Q: The starting design is a 68-residue minibinder against a putative quinol monooxygenase from an unclassified Shimia.

Target: MFQMHLPLAQNHMPTKRSVATMSVTILLTFVVTTDDTSHFRETISVLANQVQRMPGALRYAVFQGKDDPNYFHVHQVWANRECYQAYINSEEADRAFVTLRGIVSELLVKELIPVANSDSTPVLVAG

Starting design: MEELTEEELAAAKAIIEEGKRRFEANGRLSSSSSEEVLRQYLKFFFFASSDDSDPSRARRLFDSVMNQ

Folding the sequences together gives this model.
């Protein structure tokens, strides 16, 4: 019987999420020069609001350092690389970063691999 | 659409080269990074460091330098 020799074929059948749409997780860190944190907060808040309307924007969260108020961290999750690249190349992102001219002394960008999520409302594929 | 001058391109290249130096200097803190992460870093660094207030022109300068 064919099924008696069946390997666990489902192990080789990728899910739509694991193959077709792989999320992209990015962490940015900004160090803002002295006395410009209000300008940074205003600019990034406008951009974050605009991001809510972008395809595949699953998370765009901005944090300010509690003990290091010149440090800002932006956690982003995009449904796929195409959505992420469209954001990077958007007029909204360009305008925001030109608006930040002269106030950012350090910038780090890292792509992350998700390890665990205890949130019961997981990151969803957009659309 | 105005042509980009050699002076503007040279200034843009200098900013992008500084971005590369900073990215490399922070390598121990940033971990090994893909070409794509470097490219994103350089784009954001250039836009935040550029003298241009016009996002369209800043993008043209960045793209022109990166395609060299």
């Amino acid at each position: 019987m064919f099924q008696m020799h069946l390997p666990l074929a489902q192990n080789h059948m990728p899910t739509k999420r694991s193959v077709a749409t792989m999320s992209v997780t990015i962490l940015l860190t900004f160090v803002v020069t002295t006395d410009d944190t209000s300008h940074f907060r205003e600019t990034i808040s406008v951009l974050a609001n605009q991001v809510q309307r972008m395809p595949g924007a699953l998370r765009y969260a901005v944090f300010q350092g509690k003990d290091d108020p010149n440090y800002f961290h932006v956690h982003q999750v995009w449904a796929n690389r195409e959505c992420y690249q469209a954001y990077i190349n958007s007029e909204e992102a360009d305008r925001a970063f030109v608006t930040l001219r002269g106030i950012v002394s350090e910038l780090l960008v890292k792509e992350l691999i998700p390890v665990a999520n205890s949130d019961s409302t997981p990151v969803l594929v957009a659309g | 659409m105005e042509e980009l001058t050699e002076e503007e391109l040279a200034a843009a290249k200098a900013i992008i080269e500084e971005g590369k130096r900073r990215f490399e200097a922070n390598g121990r803190l940033s971990s090994s990074s893909s070409e794509e992460v470097l490219r994103q870093y350089l784009k954001f660094f250039f836009f935040a460091s550029s003298d241009d207030s016009d996002p369209s022109r800043a993008r043209r300068l960045f793209d022109s330098v990166m395609n060299q």

How does the binder sit?

A: All structures and outcomes here are computed predictions, unconfirmed by experiment. The binder's second helix supplies most of the interface, laying Val37, Tyr41, Phe44 and Phe47 against a hydrophobic target surface that includes Phe97, Val98, Leu107 and Val109. On the same helix, Glu36 forms a salt bridge with target Arg81, and Gln40 hydrogen-bonds to target Tyr84. Binder Lys43 and, from the third helix, Arg59 both pair with target Asp94.

Q: What happens with Glu36Gln and Tyr41Ile together, both in the second helix?

A: This candidate ranks worse than the start. Binder Gln36 hydrogen-bonds to target Arg81 and Gln85 but cannot form the salt bridge, while Ile41 keeps target Val109 and loses Leu107. The binder also shifts position. Either loss could matter, and their effects cannot be separated here.

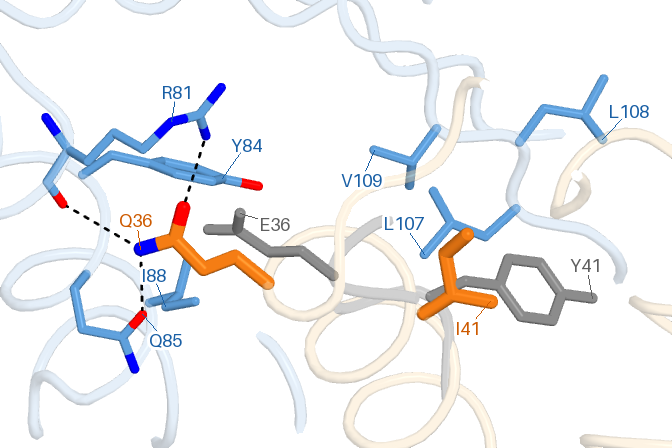
Glu36Gln and Tyr41Ile, with old side chains gray, new ones orange, and target residues including Arg81, Gln85, Leu107 and Val109 blue. The close-ups each come from a single predicted structure, whose polar contacts are dashed; the discussion ignores those that don't recur across predictions.

Q: What about Gly27Asn, in the loop after the first helix?

A: It is predicted to be tolerated, with no real gain. The glycine has no lasting contact with the target, and the asparagine only grazes target Val109 and Lys110, probably too lightly to matter.

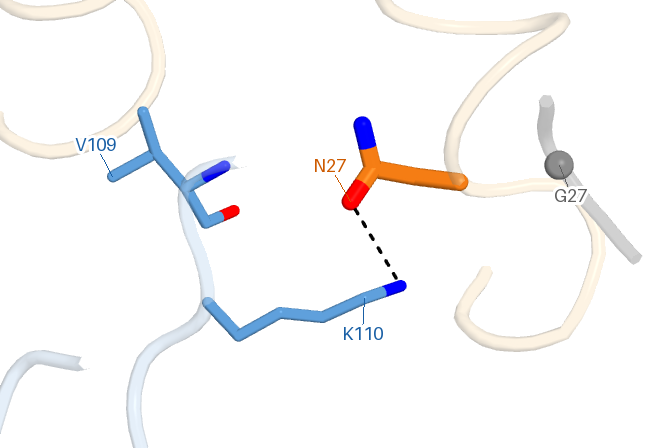
Gly27Asn beside target Val109 and Lys110.

Q: How does Ala48Ser, in the second helix, fare?

A: It ranks about level with the start. The alanine's backbone hydrogen bond to target Gly102 gives way to faint contacts with target Phe97, Arg101 and Gly102. Exchanging one small side chain for another seems to matter little.

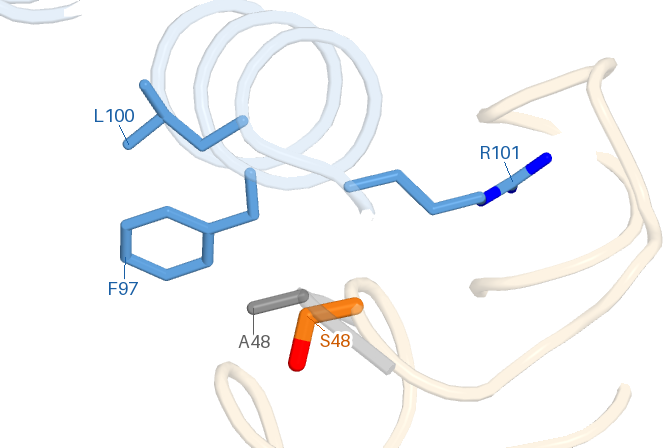
Ala48Ser with target Phe97, Leu100 and Arg101.

Q: And Tyr41Ala on its own?

A: The candidate is predicted to bind worse. The tyrosine rests against target Leu107 and Val109, whereas alanine reaches only Val109. Isoleucine loses the same contact, which suggests that this position needs enough reach to cover both strand residues.

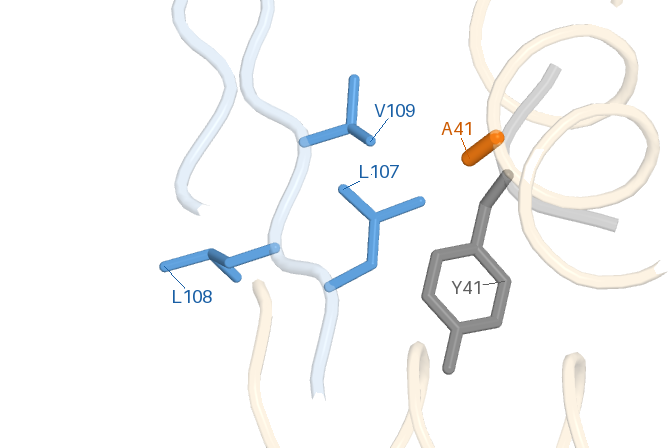
Tyr41Ala with target Leu107, Leu108 and Val109.

Q: What does Pro55Trp do in the third helix?

A: It is computed to be neutral, so the starting design remains the current lead. Proline already lies against target Asp94, Arg95 and Val98, and tryptophan adds target Glu91. A large ring may gain little on such a charged patch.

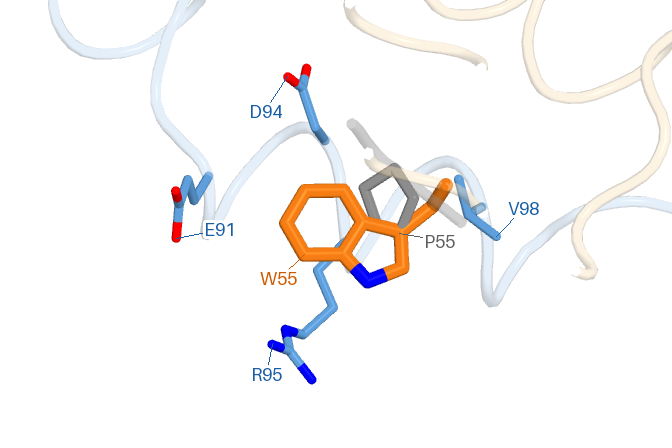
Pro55Trp among target Glu91, Asp94, Arg95 and Val98.

Q: How does Ala48Ile compare?

A: It ranks far better and becomes the current lead. Isoleucine keeps the backbone hydrogen bond to target Gly102 and adds packing against target Leu100, Val104 and Leu107. It probably fills a hydrophobic space that alanine and serine are too small to occupy.

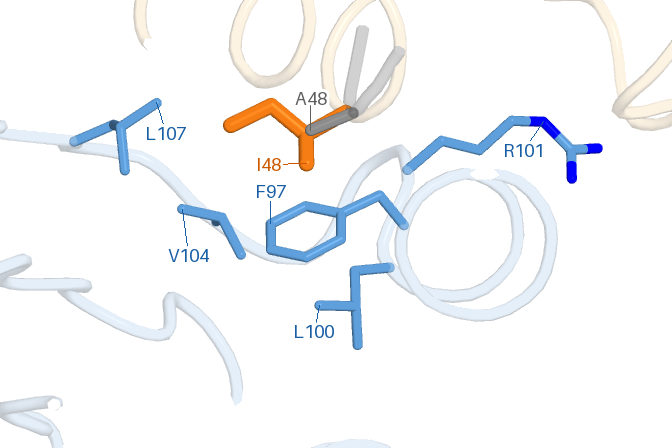
Ala48Ile with target Phe97, Leu100, Val104 and Leu107.

Q: With Ile48 in place, what comes of Gln40Phe in the second helix?

A: That substitution is computed to be unfavorable. Phenylalanine reaches more hydrophobic target residues, including Leu28, Phe97 and Leu107, but gives up the hydrogen bond to target Tyr84. Binder Arg22 and Ile48 also lose their bonds to the target backbone. The extra packing apparently fails to repay those polar losses.

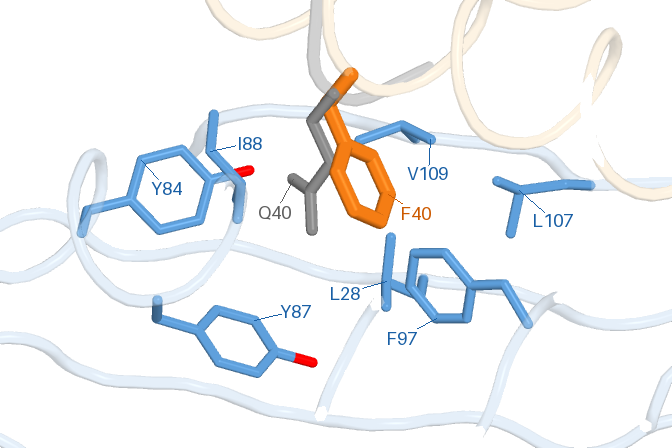
Gln40Phe with target Leu28, Tyr84, Ile88, Phe97 and Leu107.

Q: What about Glu36Asp together with Asp52Asn, in the loop after the second helix?

A: The pair is predicted to be advantageous, and both join the current lead. The shorter Asp36 keeps the salt bridge to target Arg81, trades packing against that arginine for target Tyr84, and hydrogen-bonds to target Gln85. Binder residue 52 only brushes target Val98 and Arg101 in either form. The contacts point toward Asp36, but neither substitution is tested alone.

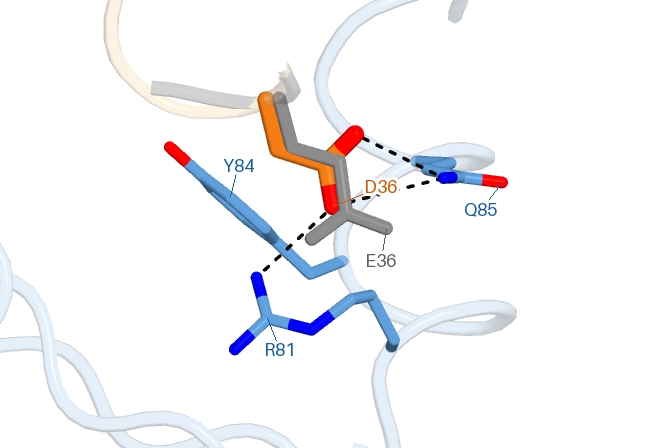
Glu36Asp with target Arg81, Tyr84 and Gln85.

Q: How does Arg59Tyr, in the third helix, turn out?

A: It ranks worse than the current lead. The arginine forms a salt bridge with target Asp94 and hydrogen-bonds to the backbone of target Asn89 and Ser90. Tyrosine retains only a glancing contact with Asp94, so a long, positively charged donor seems to suit this spot.

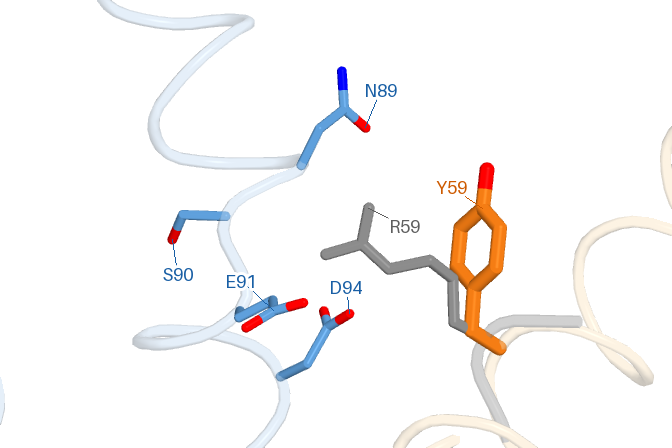
Arg59Tyr near target Asn89, Ser90, Glu91 and Asp94.

Q: And Ser33Lys combined with Gln40Leu, both in the second helix?

A: This candidate is predicted to bind far worse. Binder residue 33 makes no persistent contact before or after. Leu40 still lies against target Tyr84 and Ile88 but cannot hydrogen-bond to the tyrosine, and binder Asp36 loses its Tyr84 packing and its bond to target Gln85. Given the phenylalanine result, losing Gln40 is the likelier cause, though the lysine may contribute.

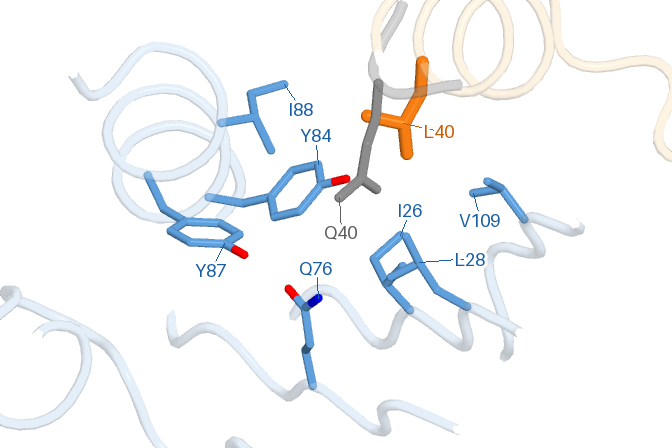
Gln40Leu with target residues including Tyr84, Ile88 and Val109.

Q: What does Ser33Tyr do alone?

A: The ranking hardly moves. Neither serine nor tyrosine holds a steady contact with the target, so the larger side chain seems to have little to act on.

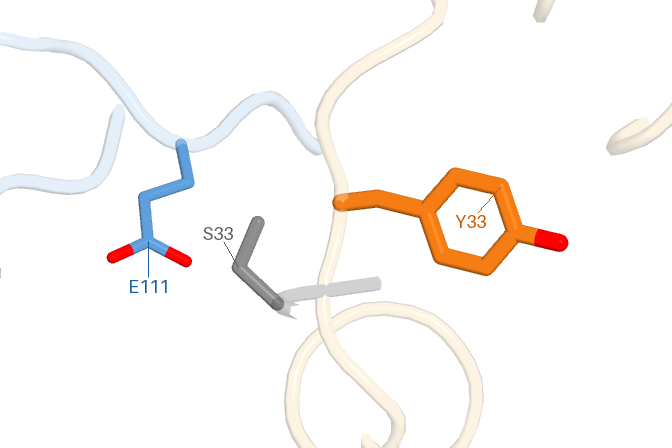
Ser33Tyr and target Glu111.

Q: What is the result of Tyr41Phe?

A: It is predicted to be tolerated, and the current lead keeps its tyrosine. Phenylalanine covers target Leu107 and Val109 just as tyrosine does. Set beside the alanine and isoleucine candidates, this suggests that the ring matters and the hydroxyl is dispensable.

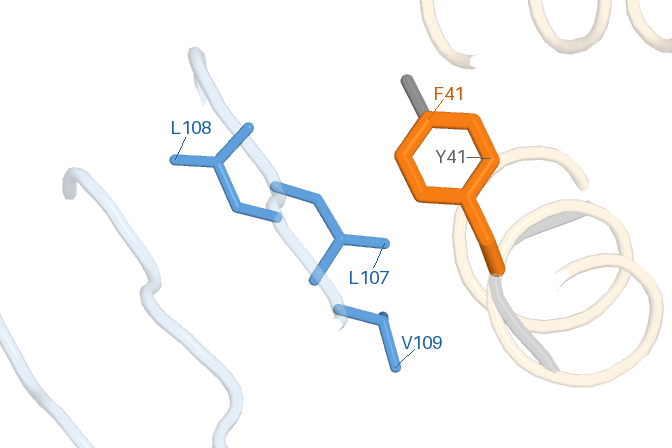
Tyr41Phe with target Leu107, Leu108 and Val109.

Q: How about Phe44Ile, in the second helix?

A: It ranks better and is carried into the current lead. The phenylalanine touches target Leu28, Tyr87, Ala93 and Phe97, while isoleucine keeps Phe97 and otherwise meets target Phe30 and Leu107. Binder Asn26 also gains a backbone hydrogen bond with target Lys110. The compact, branched side chain may let the binder settle more snugly against the target's strands.

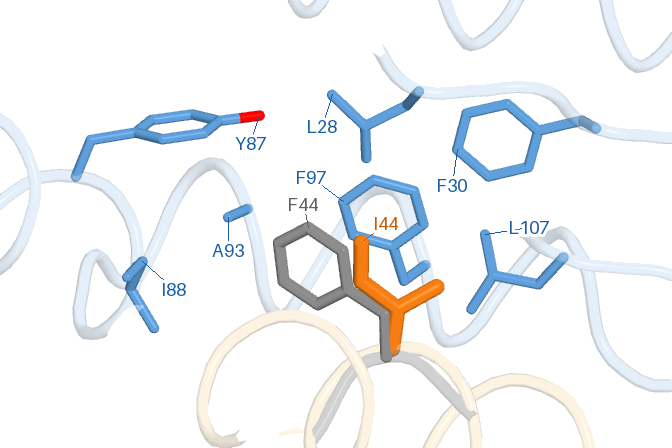
Phe44Ile with target Leu28, Phe30, Tyr87, Phe97 and Leu107.

Q: What happens with Ile48Glu?

A: The substitution is predicted to be damaging. Glutamate adds hydrogen bonds to the backbone of target Gly102, Ile103 and Val104, but loses isoleucine's packing against target Leu100. Those bonds probably do not cover the cost of stripping water from a charge in a largely hydrophobic site.

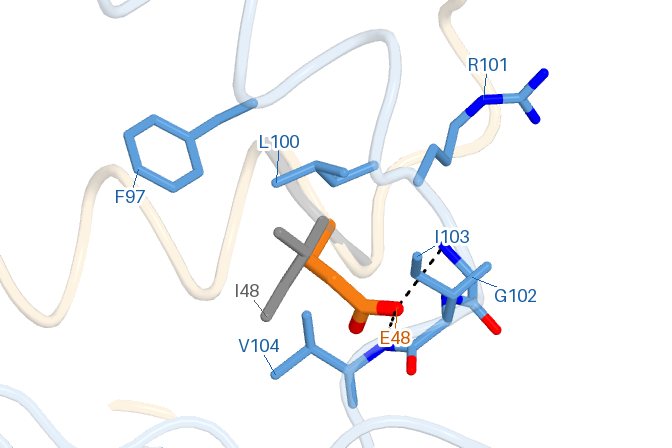
Ile48Glu with target Leu100, Arg101, Gly102, Ile103 and Val104.

Q: And Phe47Tyr, next door?

A: It ranks about the same and is not kept. Both rings lie against target Asp94, Phe97 and Val98. The new hydroxyl hydrogen-bonds to Asp94, while binder Lys43 loses its packing against target Ile88, so the changes may offset each other.

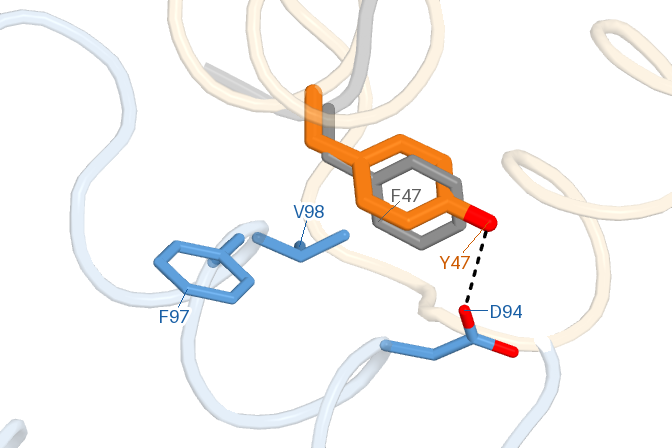
Phe47Tyr with target Asp94, Phe97 and Val98.

Q: How does Gly27Asn behave on the current lead?

A: It is again computed to be neutral, and the glycine stays. This time the asparagine hydrogen-bonds to target Lys110, where glycine has no stable contact. The contacts do not explain why that brings no gain.

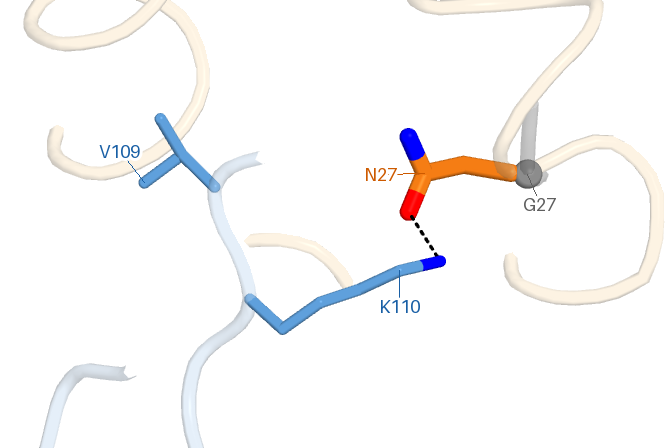
Gly27Asn near target Val109 and Lys110.

Q: Which design comes out best overall?

A: The one carrying Glu36Asp, Phe44Ile, Ala48Ile and Asp52Asn. It ranks far better than the start, and its interface is predicted with confidence.

Final design: MEELTEEELAAAKAIIEEGKRRFEANGRLSSSSSEDVLRQYLKIFFFISSDNSDPSRARRLFDSVMNQ

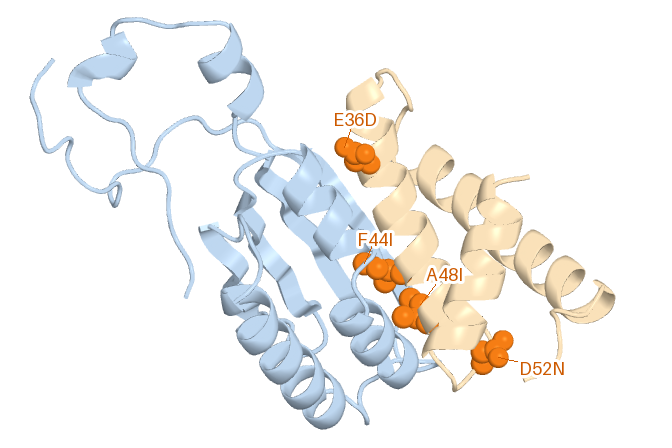
The whole final complex, with the target pale blue, the binder pale orange and the side chains that differ from the start as orange spheres.

Q: So what does this target want from a binder?

A: The predictions favor a helix with a well-fitted hydrophobic face. The clearest gain is isoleucine at binder position 48, against target Leu100 and Val104. Isoleucine also outranks phenylalanine at 44, against target Phe30, Phe97 and Leu107. Binder position 41 favors an aromatic ring spanning target Leu107 and Val109, and either phenylalanine or tyrosine serves there or at 47.

Around that face, the predictions favor specific polar partners: binder Gln40 for target Tyr84, binder Arg59 for target Asp94 and the nearby backbone, and probably an acidic residue at 36 for target Arg81. Binder positions 27, 33 and 55 accept the substitutions tried without benefit. The changes to avoid are a small side chain at 41, a small or acidic one at 48, a hydrophobic replacement for Gln40, and trading Arg59 for an uncharged ring.